# Side-chain recognition between a minibinder and a DUF4138 protein

The target is a DUF4138 domain-containing protein from Sphingobacterium, and the binder is an 80-residue helical miniprotein. All structures here are modeled, and every statement about binding is a prediction drawn from the modeled interface, not a measurement.

Target sequence: MNYYFTLLFLVALQYVNAQESFVFKYLPQPQLKYETTGIYQTKAAGKLEGLFPFTMNLEGNNKVQSTTSTGAEVKQIIPYKTEILFVETSMKFNEQITPLKAPLSGSTIYGYYDENGKTKIDSIVNNTLDSLEKQHLKTEMEQNQFEDKTPNKPMKVGDSVEKTETVAFPVLGADQQEFLVKTKYTLQKIENGIGYLDATQTFKLKNPNEQVEVLPSSNGSGKVEFNIKHTYVSKKVTSANLHLKVKQDGYVMSCIISSNKSDITTASSLIR

Starting design: DEELEARMRRRLLRLVFRNFLFADFVGNDDPQGRFNRFVGALTQAEAFREILKQFFDDDDEDEIEEEDELLRRLLRRRRR

Folding the sequences together gives this model.
Amino acid sequence: MNYYFTLLFLVALQYVNAQESFVFKYLPQPQLKYETTGIYQTKAAGKLEGLFPFTMNLEGNNKVQSTTSTGAEVKQIIPYKTEILFVETSMKFNEQITPLKAPLSGSTIYGYYDENGKTKIDSIVNNTLDSLEKQHLKTEMEQNQFEDKTPNKPMKVGDSVEKTETVAFPVLGADQQEFLVKTKYTLQKIENGIGYLDATQTFKLKNPNEQVEVLPSSNGSGKVEFNIKHTYVSKKVTSANLHLKVKQDGYVMSCIISSNKSDITTASSLIR
Amino acid sequence: DEELEARMRRRLLRLVFRNFLFADFVGNDDPQGRFNRFVGALTQAEAFREILKQFFDDDDEDEIEEEDELLRRLLRRRRR
């Protein structure tokens, strides 16, 4: 076989192996209406062992529906309007149901996405909060921003990307424990413009110690449907289990958390 | 001993609430879902204040306010 035929074969082989690919990144887009419904359940079981044995159970359920309409992009800024259509929340503590007020239900939020994709809030319109409460909520919502740390590289079917996040929170007392949260996304298929990804998640302490243990049974998993054209997640179904043991002053406390969450988003064009 | 038992039950309650709010471990990286989950979690944090009152007396009001503020801060904090 001469060099020309060998080169043609290698080029053809590469072309045959070319697959549909996309960058798994969440990017807001102009002139779309996103409608999102979330159904969330979290259960927690706490146990105190030793001299005063005690158990407690907590179950929280949420159903939240919101829409976000984006305007035309001007100078890399995308204006938006978000409507919180309803919030349905319940809490059950040791078999007693506590109905809750939903002060954000029916609220409208105006803002924009800046040139880096960060969410900014201009105003909050509702009949339930005063101006001080609205300012506080604006601060909280802006600080709870979307930060996509997924690697910025194309994925093909069978590819995986992994991210590691350090999350700090006070397990007990004032000092924070740092947790390493590793999430691995694997692209299972691309079909009809949708990337189908599986997610797995593991948890551990960044700095192991004798007081707090994250048991190895702790894990997270999920299925993600990513709309490639409009760069948003159209469906996400996740579950997580966290099992903690805390030893202090001769007592052992444990906490088992399980969560099941579903988010469904549809997007439609506002351009006619 | 009764006081000790009450303190230990309150410690367990704090452990459960803090980790209940932290149970957003998978897929919390899409903006539409993240917003809805935050709205729901903020509403549930209000319930924690009412449950805390069942386990704390009037002398512990400052501790309830400190725990309430901590729980709200957990909702605000970003991963590093």

The binder lays two helices against a surface made largely of strands. Helix 1 sets L12, L15, V16 and F20 among nonpolar target residues, including M56, L58, V171 and M253. The following loop meets target Q201, K163 and K236 through polar contacts. Helix 2 rests F35 against target I84, I109 and M141, while helix 3 and the tail reach target P170, E140 and E165. Each trial alters the baseline, the best design so far, and substitutions always refer to the binder.

1. With G27→N and R37→H applied, predicted binding is about the same. N27 trades a backbone hydrogen bond to target K236 for bonds to T238 and S259. H37 escapes the like charge of target K236 and bonds to K261, but gives up the salt bridge to D263. Gains and losses may cancel, and the baseline stands.

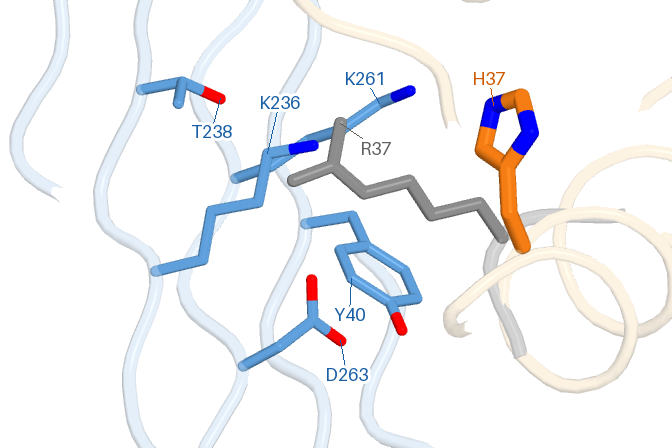
R37→H near target Y40, K236, K261 and D263, with the old side chain gray, the new one orange and target residues blue. These views use one predicted model apiece and draw its polar contacts as dashes; a bond that most other predictions lack is treated as absent in the text.

2. If the binder takes on R11→H and A41→H, its engagement is predicted to be preserved. H11 still lies against target M253 but lacks the salt bridge to D249, which therefore seems dispensable. Position 41 only grazes the target with either side chain. Neither substitution is kept.

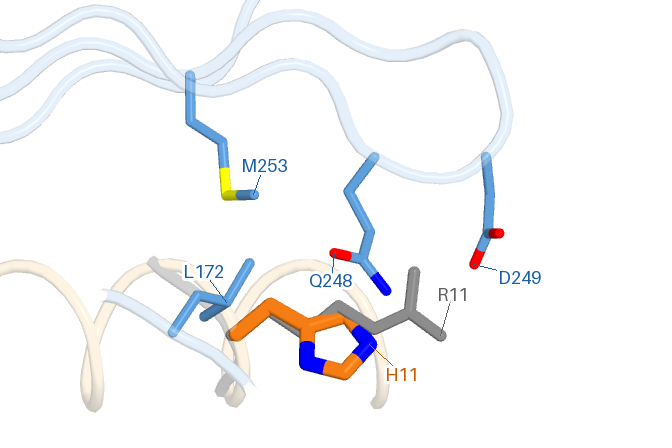
R11→H beside target D249 and M253.

3. The L12→I, F22→R, A41→K and L74→A form is modeled to grip far less tightly. I12 retains most of leucine's neighbors but misses target K47. R22 loses target V167 and brings a charge beside F169, A74 leaves F169 and P170, and K41 finds no steady partner. Thinner nonpolar packing is a plausible cause, though no single substitution can be blamed. The set is dropped.

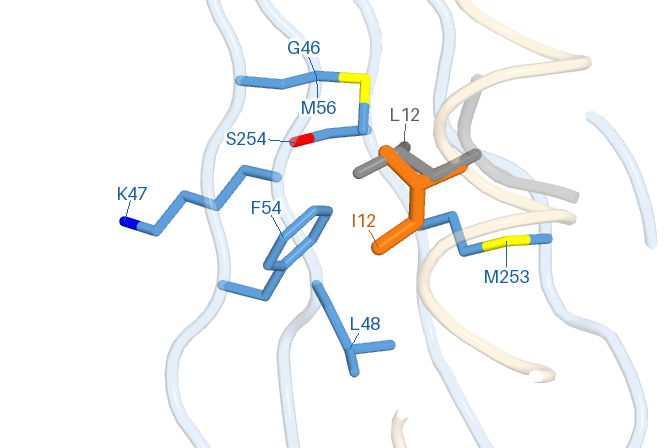
L12→I among target G46, K47, L48, F54, M56 and M253.

4. After G27→K and Q44→T, the computed affinity is essentially unchanged. K27 keeps the backbone bond to target K236 and adds packing on F146. The shorter T44 loses target T89, yet still bonds to N62 and touches M91, which may be enough at this position. The baseline is retained.

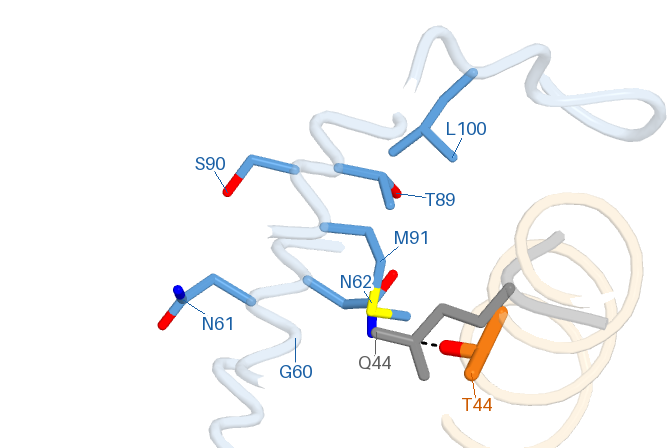
Q44→T near target N62, T89 and M91.

5. The M8→H and L12→T variant is expected to bind far less tightly than the baseline. H8 loses target F52, and T12 pulls away from L48, F54 and M253. Both put polar groups into a greasy patch, probably paying to shed water while filling the space less well. Both are discarded.

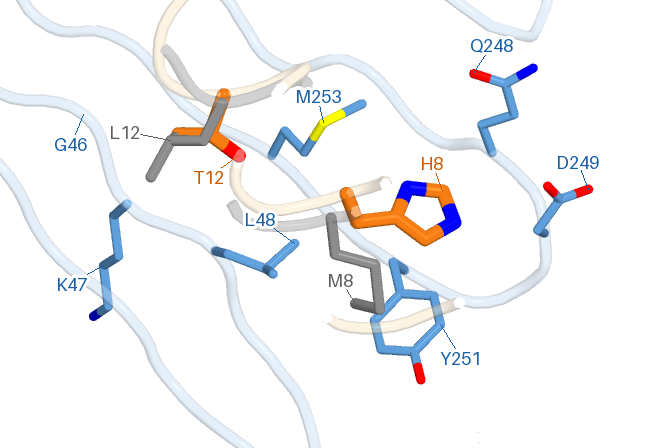
L12→T and M8→H near target G46, K47, L48, Y251 and M253.

6. With R18→L, F22→H, D30→P and F35→H applied, predicted binding is reduced. L18 cannot donate arginine's hydrogen bonds to the target backbone at P170 and G173. H22 loses target V167, and P30 forfeits the salt bridge to K236. H35 bonds to target Y80 but leaves S66 and I84. Any of these losses could contribute, and none of the substitutions is kept.

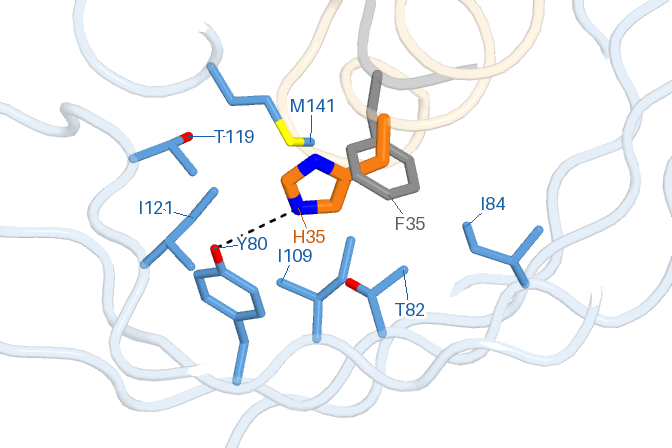
F35→H among target Y80, T82, I84, I109 and M141.

7. If the binder takes on L4→I, N19→D, D24→K and V26→D, its modeled engagement is impaired. I4 slips off target F52. D19 places a charge among target F169, L244 and I257, where it is probably poorly solvated. K24 replaces a salt bridge to target K261 with a like charge, and D26 keeps its backbone bond to Q201 but loses valine's packing. The baseline stays.

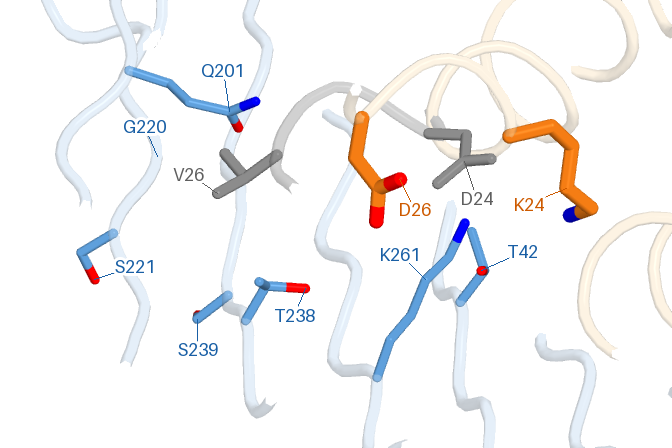
V26→D and D24→K near target T42, Q201, T238 and K261.

8. The E5→R, L15→V, R18→K and V39→I form is predicted to grip less tightly. R5 still meets target F52, and I39 exchanges V87 for V64 and I84. The clearer losses are at V15, which now only brushes target V171 and V246, and K18, which bonds to the backbone of P170 but not G173. Shorter reach may explain the decline. The set is not carried forward.

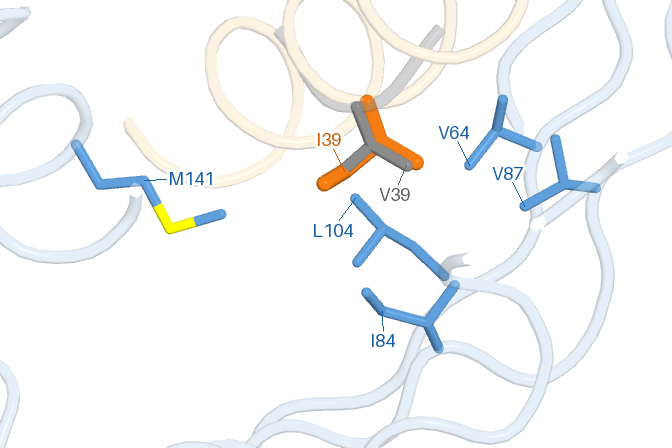
V39→I among target V64, I84, V87 and L104.

9. After F20→Q, Q32→L, R37→Q and R79→L, the computed affinity is about the same. Q20 holds target T42 and L58 but loses M91, and L32 shifts toward Y26. Q37 hydrogen-bonds to target D263 without crowding K236 with positive charge, while L79 lets go of E165. The contacts do not fully explain why so much lost packing is tolerated. The baseline is unchanged.

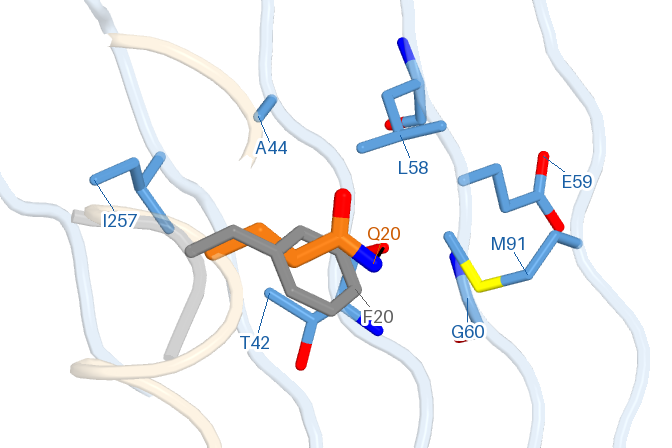
F20→Q near target T42, L58, G60 and M91.

10. The M8→V, D24→S, R37→H and R79→F variant is expected to bind more tightly than the baseline. V8 keeps methionine's nonpolar partners and adds target L51. S24 trades a salt bridge for a hydrogen bond to target T42 and a backbone bond to K261. H37 packs on target Y40 and K261 and bonds to D263, without the repulsion from K236. F79 gives up target E165 and makes only glancing contacts. R37→H brought no gain in trial 1, so the credit belongs to the set, which becomes the baseline.

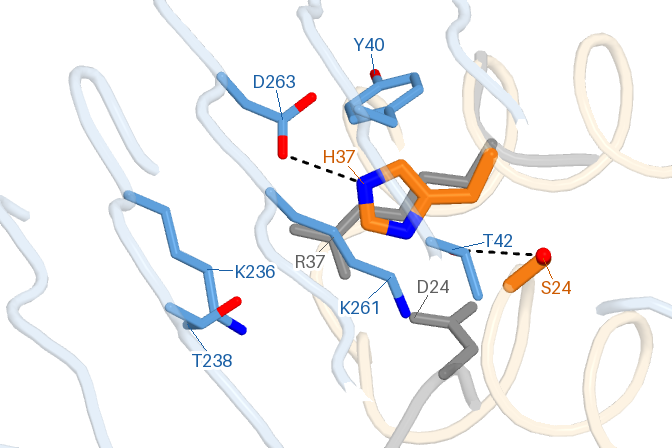
R37→H and D24→S near target Y40, T42, K236, K261 and D263.

11. With Q44→N and I51→L applied, predicted binding is reduced. N44 still bonds to target N62 but no longer packs on T89 or M91, whereas the tolerated threonine of trial 4 kept M91. L51 holds target F93 and gains M91. Lost packing at position 44 may matter, but helix 1 contacts also shift, leaving the cause uncertain. The pair is dropped.

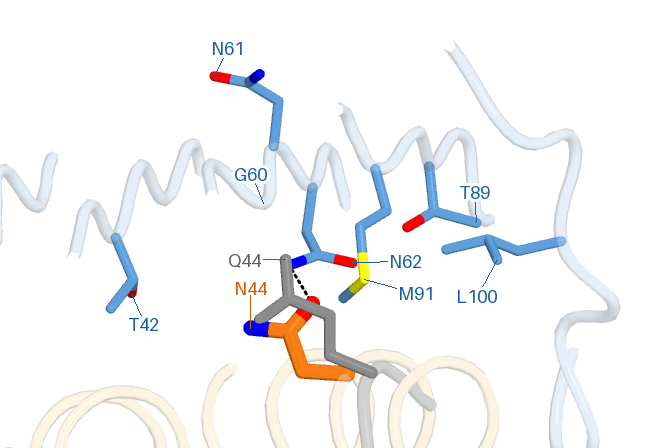
Q44→N near target N62, T89 and M91.

12. If the binder takes on G27→N and R77→Q, its engagement is predicted to be enhanced. Glycine offered only a backbone bond to target Q201. N27 bonds to Q201 through its side chain, bonds to K236 through its backbone and packs on T238, while binder V26 gains target F203 and A240. Q77 loses a bond to target Q176. A better-seated loop is a reasonable inference, but G27→N gave no gain in trial 1, so its partner or the new background may matter. Both substitutions enter the baseline.

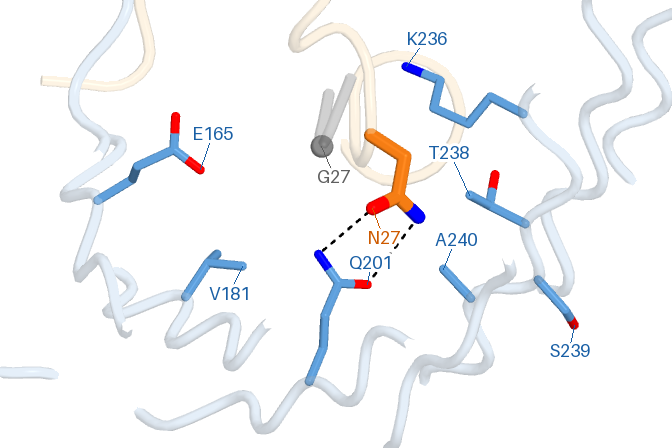
G27→N near target Q201, K236 and T238.

13. The V16→I and F20→W form is modeled to grip about as tightly. I16 adds target G46 to its contacts with M56 and L58. W20 bonds to the backbone of target T42 and gains K43, but leaves E59 and G60. The site appears to have room for extra bulk without rewarding it, and the baseline stands.

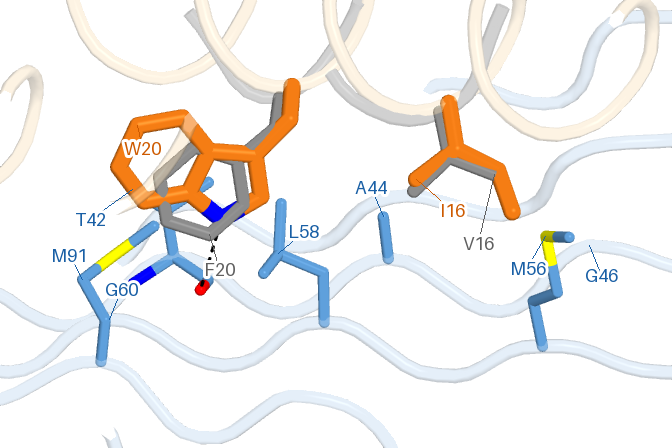
F20→W and V16→I near target T42, A44, G46, M56, L58 and M91.

14. After D29→M and F35→K, the computed affinity is lower. M29 touches target F24 and Y185 but cannot form aspartate's salt bridges to K163 and K236. K35 bonds to target T82 and abandons the packing on I84, I109 and M141. Each substitution seems to mismatch its surroundings, one removing a paired charge and the other putting a charge in a nonpolar pocket. Neither is kept.

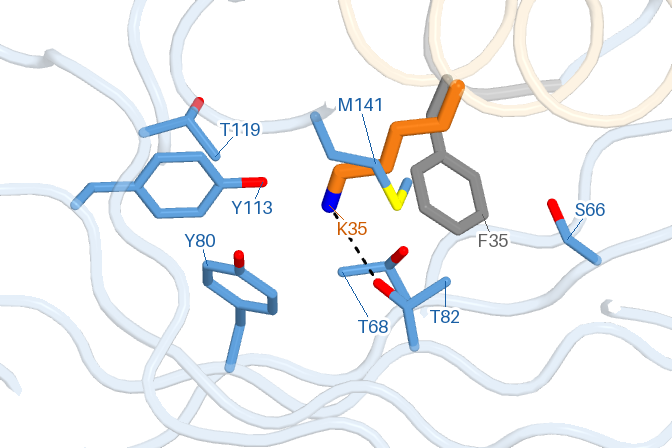
F35→K near target S66, T82 and M141.

15. The R11→T, L12→F, A23→K and S24→A variant is expected to bind far less tightly than the baseline. T11 keeps a bond to target Y251, but K23 loses I257 and the backbone bond to S259, and A24 only skims K261. F12 spreads to new target neighbors, including A44, L58 and F93, and the whole binder shifts. The larger side chains may be displacing helix 1, so added contacts need not mean a better fit. The set is discarded.

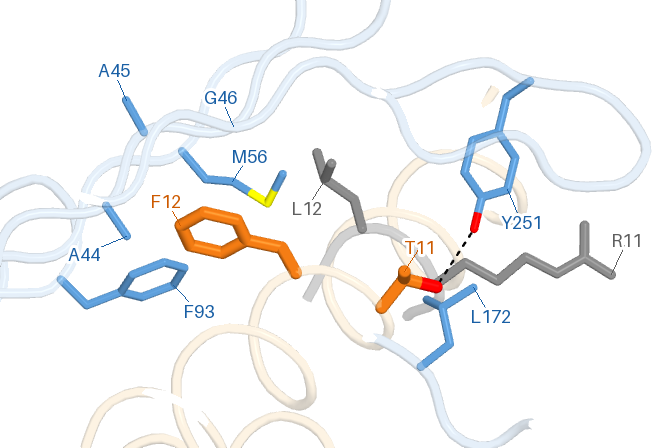
L12→F and R11→T near target A44, G46, M56, F93, L172 and Y251.

16. With L15→F and A47→G applied, predicted binding is reduced. F15 keeps leucine's partners and adds target L244 and S254, although nearby binder N19 loses L244. G47 largely withdraws from target M91, and glycine tends to destabilize helices. Crowding, a looser helix 2 or both could be responsible. The baseline is retained.

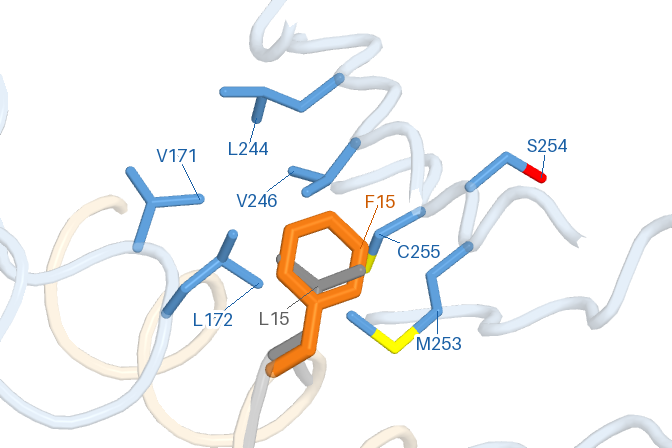
L15→F among target V171, L244, V246, M253 and C255.

17. If the binder takes on L13→M, L15→N, F20→Y and R80→D, its modeled engagement is impaired. M13 loses target F93, and the polar N15 retains only M253 from its nonpolar pocket. Y20 keeps most of its packing and bonds to the backbone of target G60, while D80 loses the backbone pairing with T166. Binder R18 also loses bonds to the target backbone. The emptied pocket at position 15 is a likely contributor, and the set is dropped.

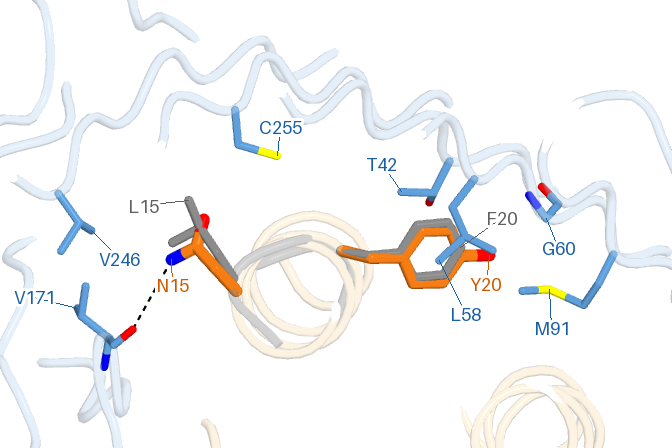
F20→Y and L15→N near target T42, L58, G60, V171, V246 and C255.

The best design overall is that of trial 12, which carries M8→V, D24→S, G27→N, R37→H, R77→Q and R79→F. It is predicted to bind far better than the starting design, with a confidently modeled interface.

Final design: DEELEARVRRRLLRLVFRNFLFASFVNNDDPQGRFNHFVGALTQAEAFREILKQFFDDDDEDEIEEEDELLRRLLRQRFR

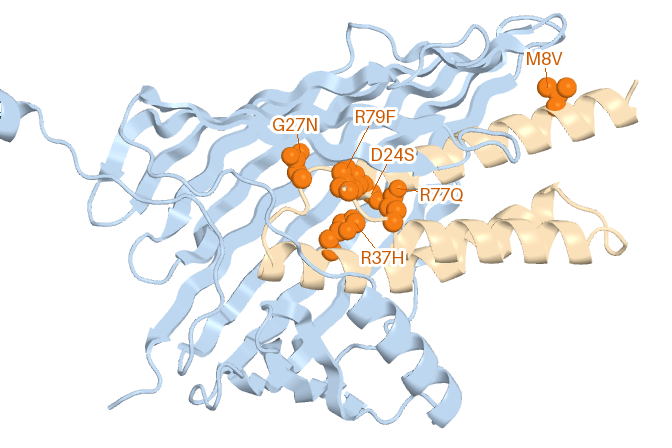
The final complex, with the target pale blue, the binder pale orange and the side chains that differ from the start as orange spheres.

The predictions favor a closely fitted nonpolar face on helix 1. Binder L12 lies against target F54, M56 and M253, and L15 against V171, V246 and C255. Every variant replacing either leucine fares worse, whether the newcomer is β-branched, polar or aromatic, though each carries other substitutions too. With the same caveat, the predictions favor valine at binder position 8, phenylalanine at 22 and 35 for their nonpolar sites, and arginine at 18 to reach the target backbone around P170.

Around target Q201, K236 and K261, the favored binder combines the small or neutral polar S24, N27 and H37 with a nonpolar V26, and keeps D29 paired with the target's lysines. Position 44 appears to suit a side chain that both bonds to target N62 and touches M91, while position 20 is more forgiving. The changes to avoid are charges in nonpolar pockets, lost reach at packed positions, and extra bulk where leucine already fits.